# Designing a minibinder for a GntR family regulator

The target is a GntR family transcriptional regulator from Rhodospirillales.

Target sequence: MTTTLNRQTMSSGLTALLRDAILNGQIAEGTQLRQDALARQYEVSRIPVREALRQLEAEGLIIGHAHRSSVVASLSLSEITEIFEIRSILEPHLLRRSLIHLSTADFDRAESVLDAYDAALDAGDMARWGELNWVFHQMLLEPAERPQTMAIVDGLRRRVDRYTRLQINLTDGARKSRLEHRAILAKARAGAVEDCAAMVRDHILGAAGDLTGFLRDNYGKA

Starting binder sequence: EEKIYFKANLKYVDKDGNVLDEDTIYVELILDDDGDLRVYMYDDRDDLGDDDLDIPDVDVDIPVDGPDDYVDDQDIQMYVLIKLFK

Predicted complex (target, then binder):
């Protein structure tokens, strides 16, 4: 009796502590929590931790697989392909609407971002070139004045940011992205709206295809 | 379907090369019959489900700004995959 009640009380207590930490912003909402780390942190066995994580998942406060607690992260080539396909529809749409709002000064600033991006690639500074890649595309899309669409696109781009960094690291992505960025910007400067939109679509789909193809082709060599 | 397993020895390393923390994860690569590659990472060896597996080690440096820097699981996955495939 006492042992069972103590274990149930520990699980309920841990659930409440974690819920409060998530709701108070001490833990980012939607964060996957590592079962082993929590067990160490709270000096409890994995059983009450696993039970607490299952409850938090049921409440929608953490990402699925909590009851499997051992899955820290997952990746699927079909999921990558689908997310990049959605981006390949929405981002050219935003670009078409954005280009009429961009000035020569805007294009000059975008070119300066690309200069810094290329330098960060040469320096191997992944944090820096990852940020600059984001900034370049944001500069081209945000002036579309479509906040609902932009929020969806921003969410998708955050979800796949690591896939873009993988593509650049594992494939010829550094060389290709330099060339594609400059070509996109040149079409944008020229007012060639549909050509620019097509280049953005092909840039997105090409990155996904290069990454997924590389991982599939090199599976047994890892 | 085909499965490959690795034990990833994570070292959290600052800009000066100091190892600030260490961890272990287990990586499962699955190529299914439809040609989809899935990558799973686990924090417990027992979750791989095959006690007889001979699992090669790989050492993975995870760059951090300092001892309080949080590295989410997606970034850990990225660094592991770079090491495995590069």
């Amino acid at each position: 009796m006492t042992t069972t009640l103590n274990r149930q009380t520990m699980s309920s207590g841990l659930t409440a502590l974690l819920r409060d930490a998530i709701l108070n912003g001490q833990i980012a909402e939607g964060t996957q929590l590592r079962q082993d780390a929590l067990a160490r942190q709270y000096e409890v066995s994995r059983i009450p931790v696993r039970e607490a994580l299952r409850q938090l998942e049921a409440e929608g406060l953490i990402i699925g697989h909590a009851h499997r607690s051992s899955v820290v992260a997952s990746l699927s080539l079909s999921e990558i392909t689908e997310i990049f396909e959605i981006r390949s529809i929405l981002e050219p749409h935003l670009l078409r609407r954005s280009l009429i709002h961009l000035s020569t000064a805007d294009f000059d600033r975008a070119e300066s971002v690309l200069d810094a991006y290329d330098a960060a690639l040469d320096a191997g500074d992944m944090a820096r070139w990852g940020e600059l890649n984001w900034v370049f595309h944001q500069m081209l899309l945000e002036p579309a004045e479509r906040p609902q669409t932009m929020a969806i696109v921003d969410g998708l781009r955050r979800r796949v940011d690591r896939y873009t960094r993988l593509q650049i690291n594992l494939t010829d992505g550094a060389r290709k992205s330099r060339l594609e960025h400059r070509a996109i910007l040149a079409k944008a400067r020229a007012g060639a709206v549909e050509d620019c939109a097509a280049m953005v679509r092909d840039h997105i789909l090409g990155a996904a295809g290069d990454l997924t193809g590389f991982l599939r082709d090199n599976y047994g060599k890892a | 379907e085909e499965k490959i397993y690795f034990k990833a020895n994570l070292k959290y390393v600052d800009k000066d090369g100091n190892v600030l923390d260490e961890d272990t994860i287990y990586v499962e690569l699955i190529l299914d019959d439809d040609g989809d590659l899935r990558v799973y990472m686990y924090d417990d060896r027992d979750d791989l489900g095959d006690d007889d597996l001979d699992i090669p080690d790989v050492d993975v440096d995870i760059p951090v700004d300092g001892p309080d820097d949080y590295v989410d699981d997606q970034d850990i996955q990225m660094y592991v995959l770079i090491k495995l495939f590069k």

All structures and binding effects here are computed predictions, which only experiments could confirm.

1. What does L37V do to a binder strand residue that contacts target L77, L215 and Y219 and pairs its backbone with L77? Predicted affinity is about the same, so the starting design remains the baseline, the best design so far. Valine still touches target L77 and L215 but loses the backbone pairing and the Y219 contact. Gains elsewhere, including a salt bridge from binder D75 to target R162, may compensate.

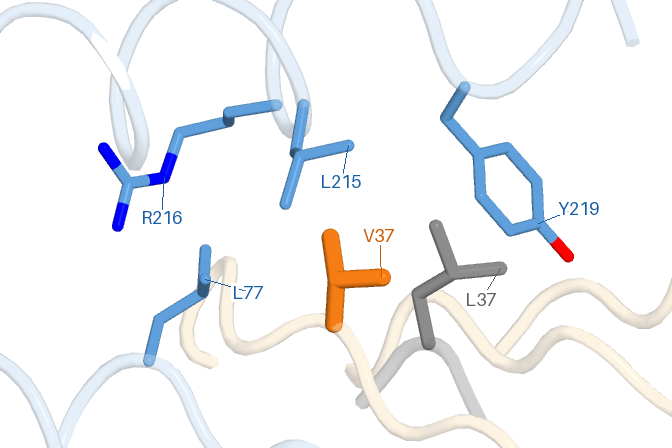
L37V, with the old side chain in gray, the new one in orange, and target L77, L215, R216 and Y219 in blue. Dashes in these pictures mark polar contacts in a single prediction; a bond that most other predictions lack is treated as absent in the text.

2. Binder I82 sits in the helix, against target L166 and N169; what happens with I82Y? Predicted binding hardly changes, and isoleucine stays. The tyrosine keeps target N169 and trades L166 for L170, apparently exchanging one hydrophobic contact for a comparable one.

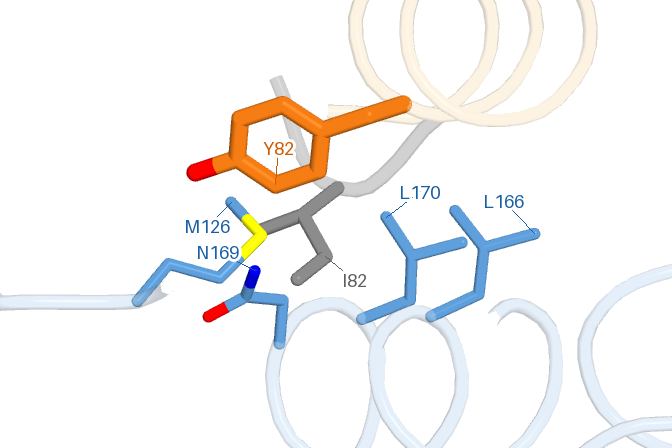
I82Y beside target M126, L166, N169 and L170.

3. How does L29R fare, where the binder's leucine lies against target Y219 and hydrogen-bonds to it through the backbone? This design is a poorer predicted binder and is set aside. It cannot be placed reliably on the target, so its contacts are unknown. A charged side chain may be ill suited to a strand position beside an aromatic ring.

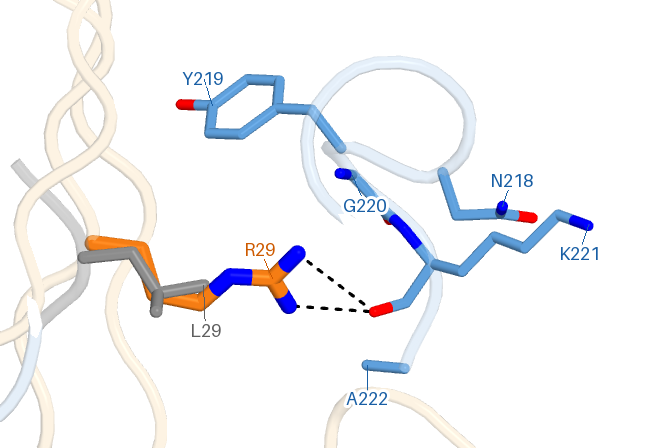
L29R near the target stretch from N218 to A222.

4. What comes of combining D36V and M41F in the binder's third strand? Binder D36 hydrogen-bonds to target S76, S78 and the backbone of L77 and S78, while binder M41 pairs its backbone with target V72 and A73. Predicted affinity decreases sharply, and neither substitution is kept. No dependable bound structure emerges. Valine's side chain cannot make aspartate's hydrogen bonds, a plausible cause, though the bulky phenylalanine could also contribute.

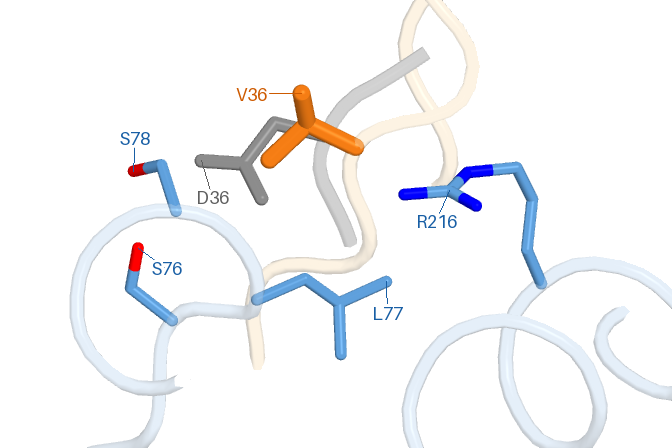
D36V laid onto the baseline pose, with target S76, L77, S78 and R216.

5. What if L29Y puts a ring where the binder's leucine meets target Y219? Predicted affinity holds about level, and the baseline stands. Tyrosine still rests against target Y219, although the backbone hydrogen bond is gone. Its ring probably supplies much the same nonpolar surface as leucine.

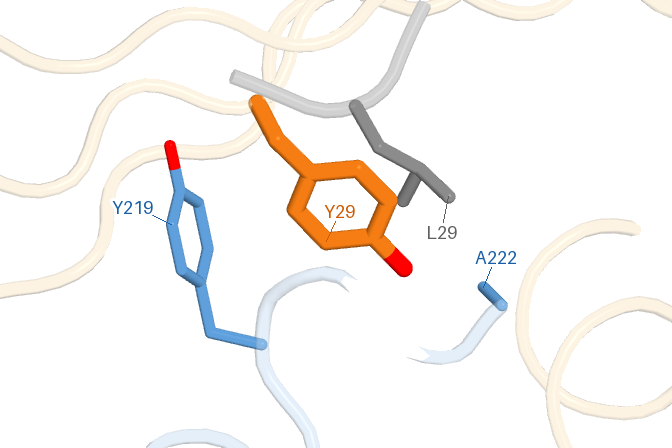
L29Y with target Y219 and A222.

6. In the binder's first strand, I4 touches target Y219 and bonds to it through the backbone; what does I4K change? Predicted affinity increases greatly, and this design becomes the baseline. Lysine stays against target Y219 and hydrogen-bonds to the backbone of Y219, G220 and A222. Its carbon chain likely preserves the packing while its amino group reaches carbonyl oxygens at the target's C-terminus. Elsewhere, binder Y70 gains contact with target V44, while binder D36 loses its bond to target S76.

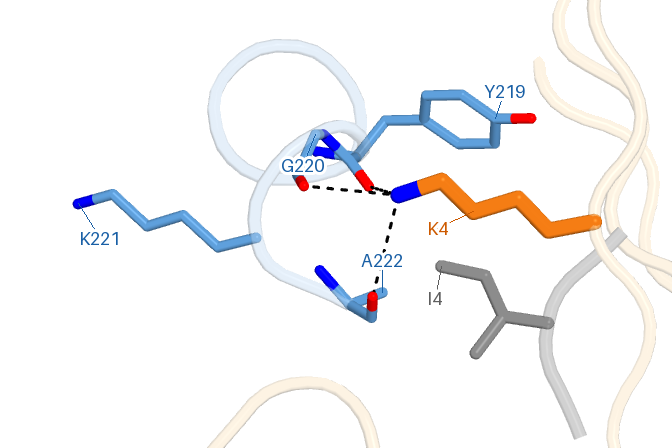
I4K alongside target Y219, G220, K221 and A222.

7. What is the effect of Q74P, at a binder helix residue that contacts and hydrogen-bonds to target R162? Predicted affinity decreases, so glutamine stays. Proline makes no consistent target contact, and the backbone pairing between binder V39 and target L75 also disappears. Losing the polar side chain probably matters, and proline, which lacks a backbone NH, may also disturb the helix.

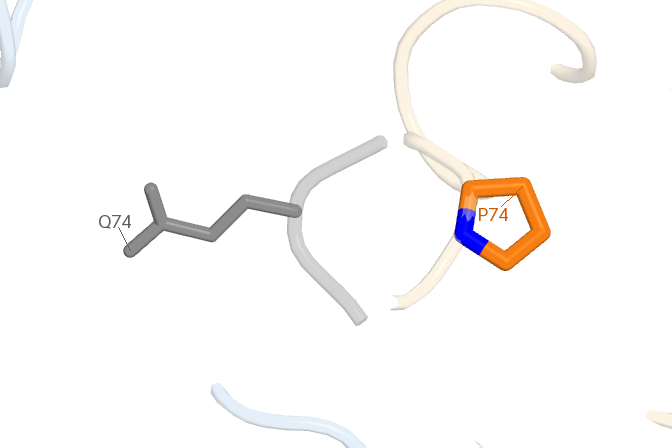
Q74P, with the old binder laid onto the new pose and no target residue near enough to draw.

8. How do D36W and L37R work out together? Binder D36 hydrogen-bonds to target L77 and S78, and its neighbor L37 nestles among target L77, L215 and Y219. The result is a far poorer predicted binder and is dropped. Its position on the target is too uncertain to read contacts from. Removing aspartate's bonds and pushing a charge into a hydrophobic patch could each be costly, but the pair cannot tell us which dominates.

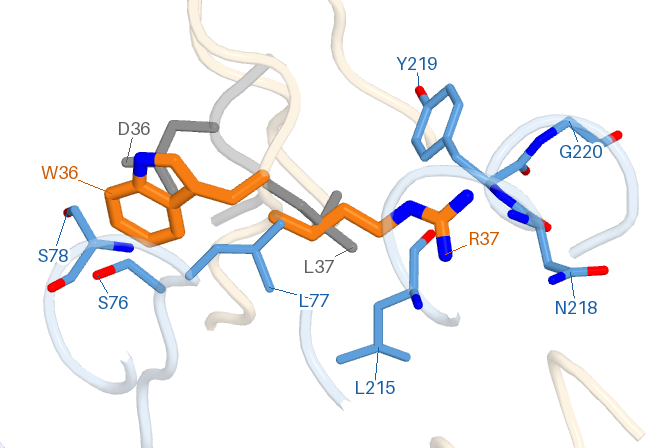
D36W and L37R laid onto the baseline pose, near target S76, L77, S78, L215 and Y219.

9. What does D36R alone do, reversing the charge of the binder residue that bonds to target S78 and the L77 and S78 backbone? Predicted affinity decreases steeply, leaving the baseline in place. The binder shifts, and arginine forms a salt bridge with target E79 and a hydrogen bond to the S74 backbone. Salt bridges from binder D21 to target R7, and from binder D23 to target R46 and R50, are lost. The original site seems to need a short hydrogen-bond acceptor, a role that a long donor cannot fill.

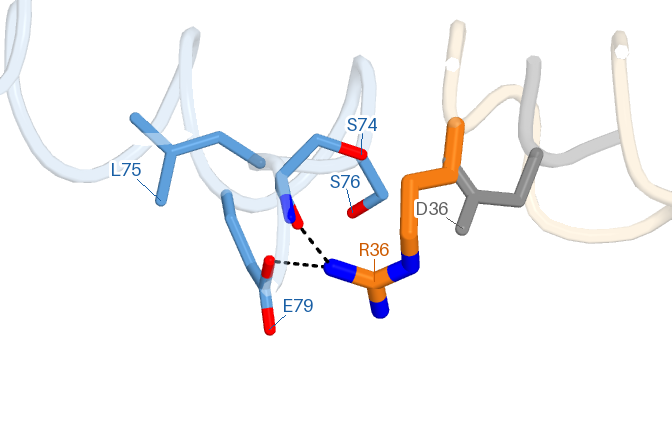
D36R, with the old binder laid onto the new pose, beside target S74, L75, S76 and E79.

10. What follows from pairing K4L with Y42Q? Binder K4 bonds to the target's C-terminal backbone, and binder Y42, in the third strand, leans on target S70 and V71. This is a much poorer predicted binder, so both substitutions are discarded. Leucine retains contact with target Y219 but lacks lysine's side-chain hydrogen bonds, and glutamine finds no lasting partner. Binder M41 also loses its backbone bond to target A73. Either substitution, or both, could explain the drop.

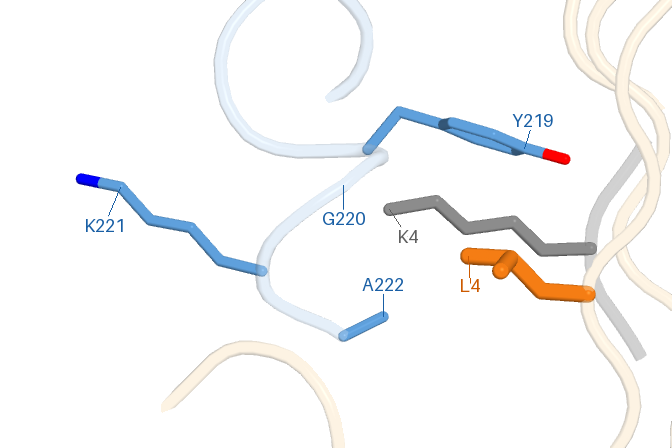
K4L next to target Y219, G220, K221 and A222.

11. Does L29I, which moves the side-chain branch, matter where the binder's leucine touches target Y219? Predicted affinity is essentially unchanged, and leucine is retained. Isoleucine makes the same contact. Taken with the tyrosine and arginine designs, this suggests that the position tolerates different hydrophobic shapes more readily than a positive charge.

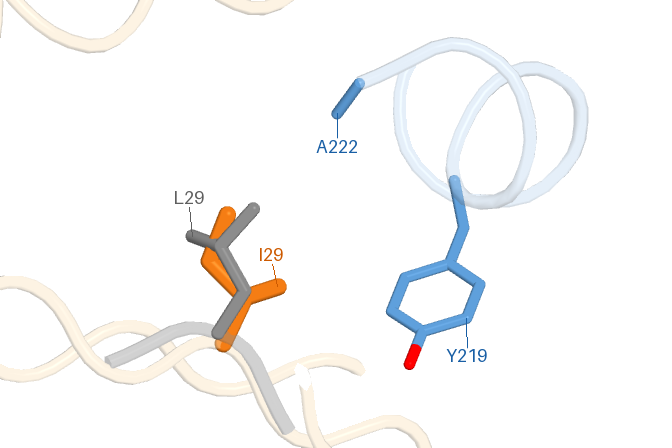
L29I with target Y219 and A222.

12. Binder F6, in the first strand, rests on target A222; how does F6H compare? It gives a better predicted binder and joins I4K in the baseline. Histidine only grazes target A222. Binder D47 gains a hydrogen bond to target S70, but other contacts vanish, including the salt bridge from binder D21 to target R7. The contacts do not clearly explain the gain.

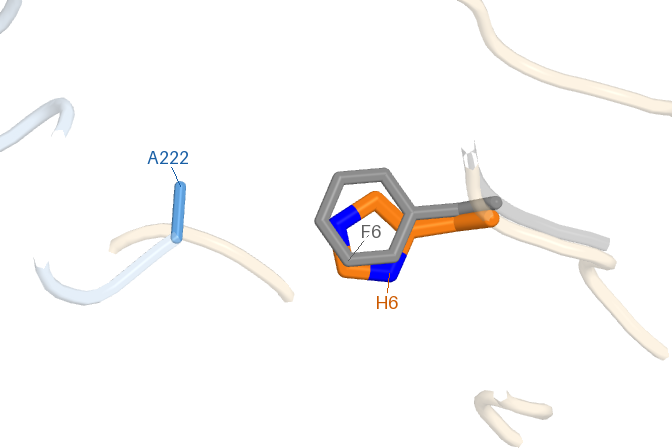
F6H beside target A222.

13. What happens when L31I accompanies D36L? Binder L31, in the second strand, contacts target Y219, while binder D36 bonds to target L77 and S78. There is a large decrease in predicted affinity, and neither is carried forward. Isoleucine still meets target Y219, but leucine touches target S78 without hydrogen bonding, and binder V39 loses its pairing with target L75. Given the D36R result, the missing aspartate is the likelier cause, although L31I is untested alone.

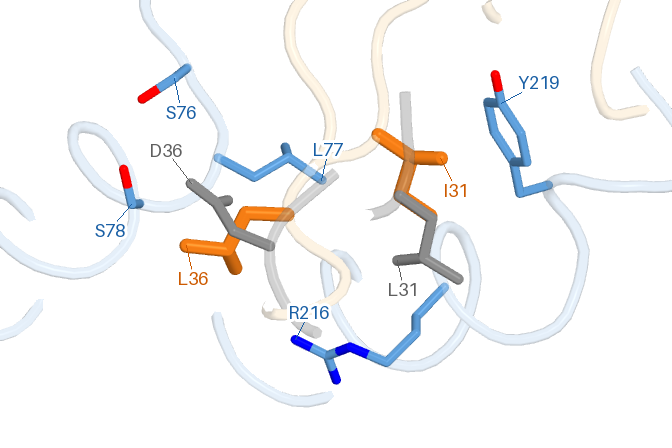
D36L and L31I with target S76, L77, S78, R216 and Y219.

14. How does the binder respond to L37Y with K86V? Its L37 sits against target L77, L215 and Y219, and its terminal K86 just brushes target N169, L170 and K221. Predicted affinity decreases greatly, so the baseline holds. Yet tyrosine keeps leucine's contacts, and valine remains peripheral. Binder Q74 loses its hydrogen bond to target R162, while binder D72 gains a salt bridge there. These contacts offer no clear explanation; crowding by the ring and loss of lysine's charge are both possible.

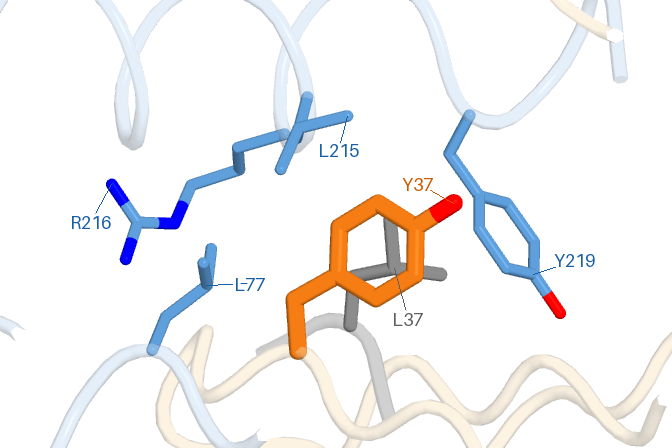
L37Y among target L77, L215, R216 and Y219.

15. What do Y40L and Q77L do together? Binder Y40, in the third strand, touches target S74. Binder Q77, in the helix, lies along target A73, S74 and L75 and hydrogen-bonds to R162. Predicted affinity increases, and both enter the baseline. Binder L40 now contacts target V71, and binder L77 contacts target A73 and S74. Binder D21 regains its salt bridge to target R7, and binder D43 bonds to target S69. Nonpolar packing along the target strand may outweigh the lost hydrogen bonding to R162, but neither leucine can be credited individually.

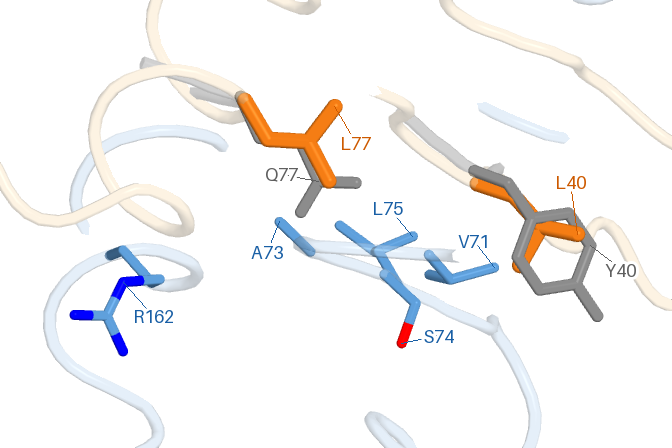
Q77L and Y40L with target V71, A73, S74, L75 and R162.

The best design overall carries I4K, F6H, Y40L and Q77L. It is a far better predicted binder than the start, and its interface is modelled with confidence.

Final binder sequence: EEKKYHKANLKYVDKDGNVLDEDTIYVELILDDDGDLRVLMYDDRDDLGDDDLDIPDVDVDIPVDGPDDYVDDQDILMYVLIKLFK

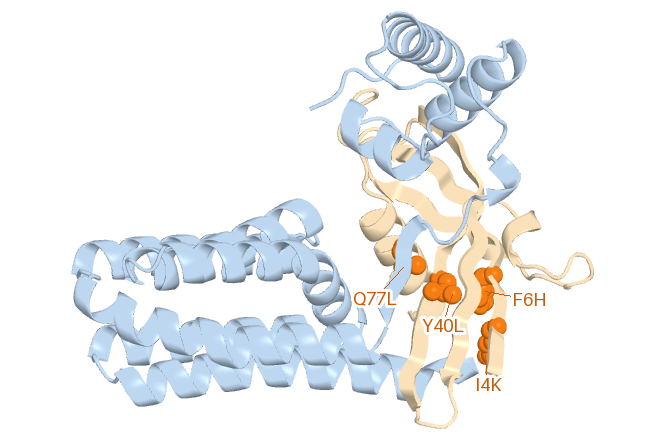
The final complex, with the target in pale blue, the binder in pale orange, and the side chains changed by I4K, F6H, Y40L and Q77L as orange spheres.

The predictions favor a binder that pairs a strand with the target's V72 to L77 stretch, through the backbones of binder L37, V39 and M41. Next to that pairing, they favor aspartate at binder position 36, accepting hydrogen bonds from target L77 and S78. At the target's C-terminus, they favor lysine at binder position 4, histidine over phenylalanine at 6, and hydrophobic side chains at 29 and 31 against target Y219. Leucines at binder positions 40 and 77 are favored as a pair.

In the final model, binder M78, L81, I82 and F85 cover a hydrophobic surface that includes target L166, L170 and F214, while binder aspartates meet target R7, R46, R50 and R162. Most of these binder positions are never varied, so their roles rest on the structure alone.

The predictions argue most consistently against replacing binder D36, and also against arginine at binder position 29 and proline at 74. With less certainty, because the unfavorable results come from paired substitutions, they favor keeping binder Y42 and a modest aliphatic side chain at 37 rather than a charged or aromatic one.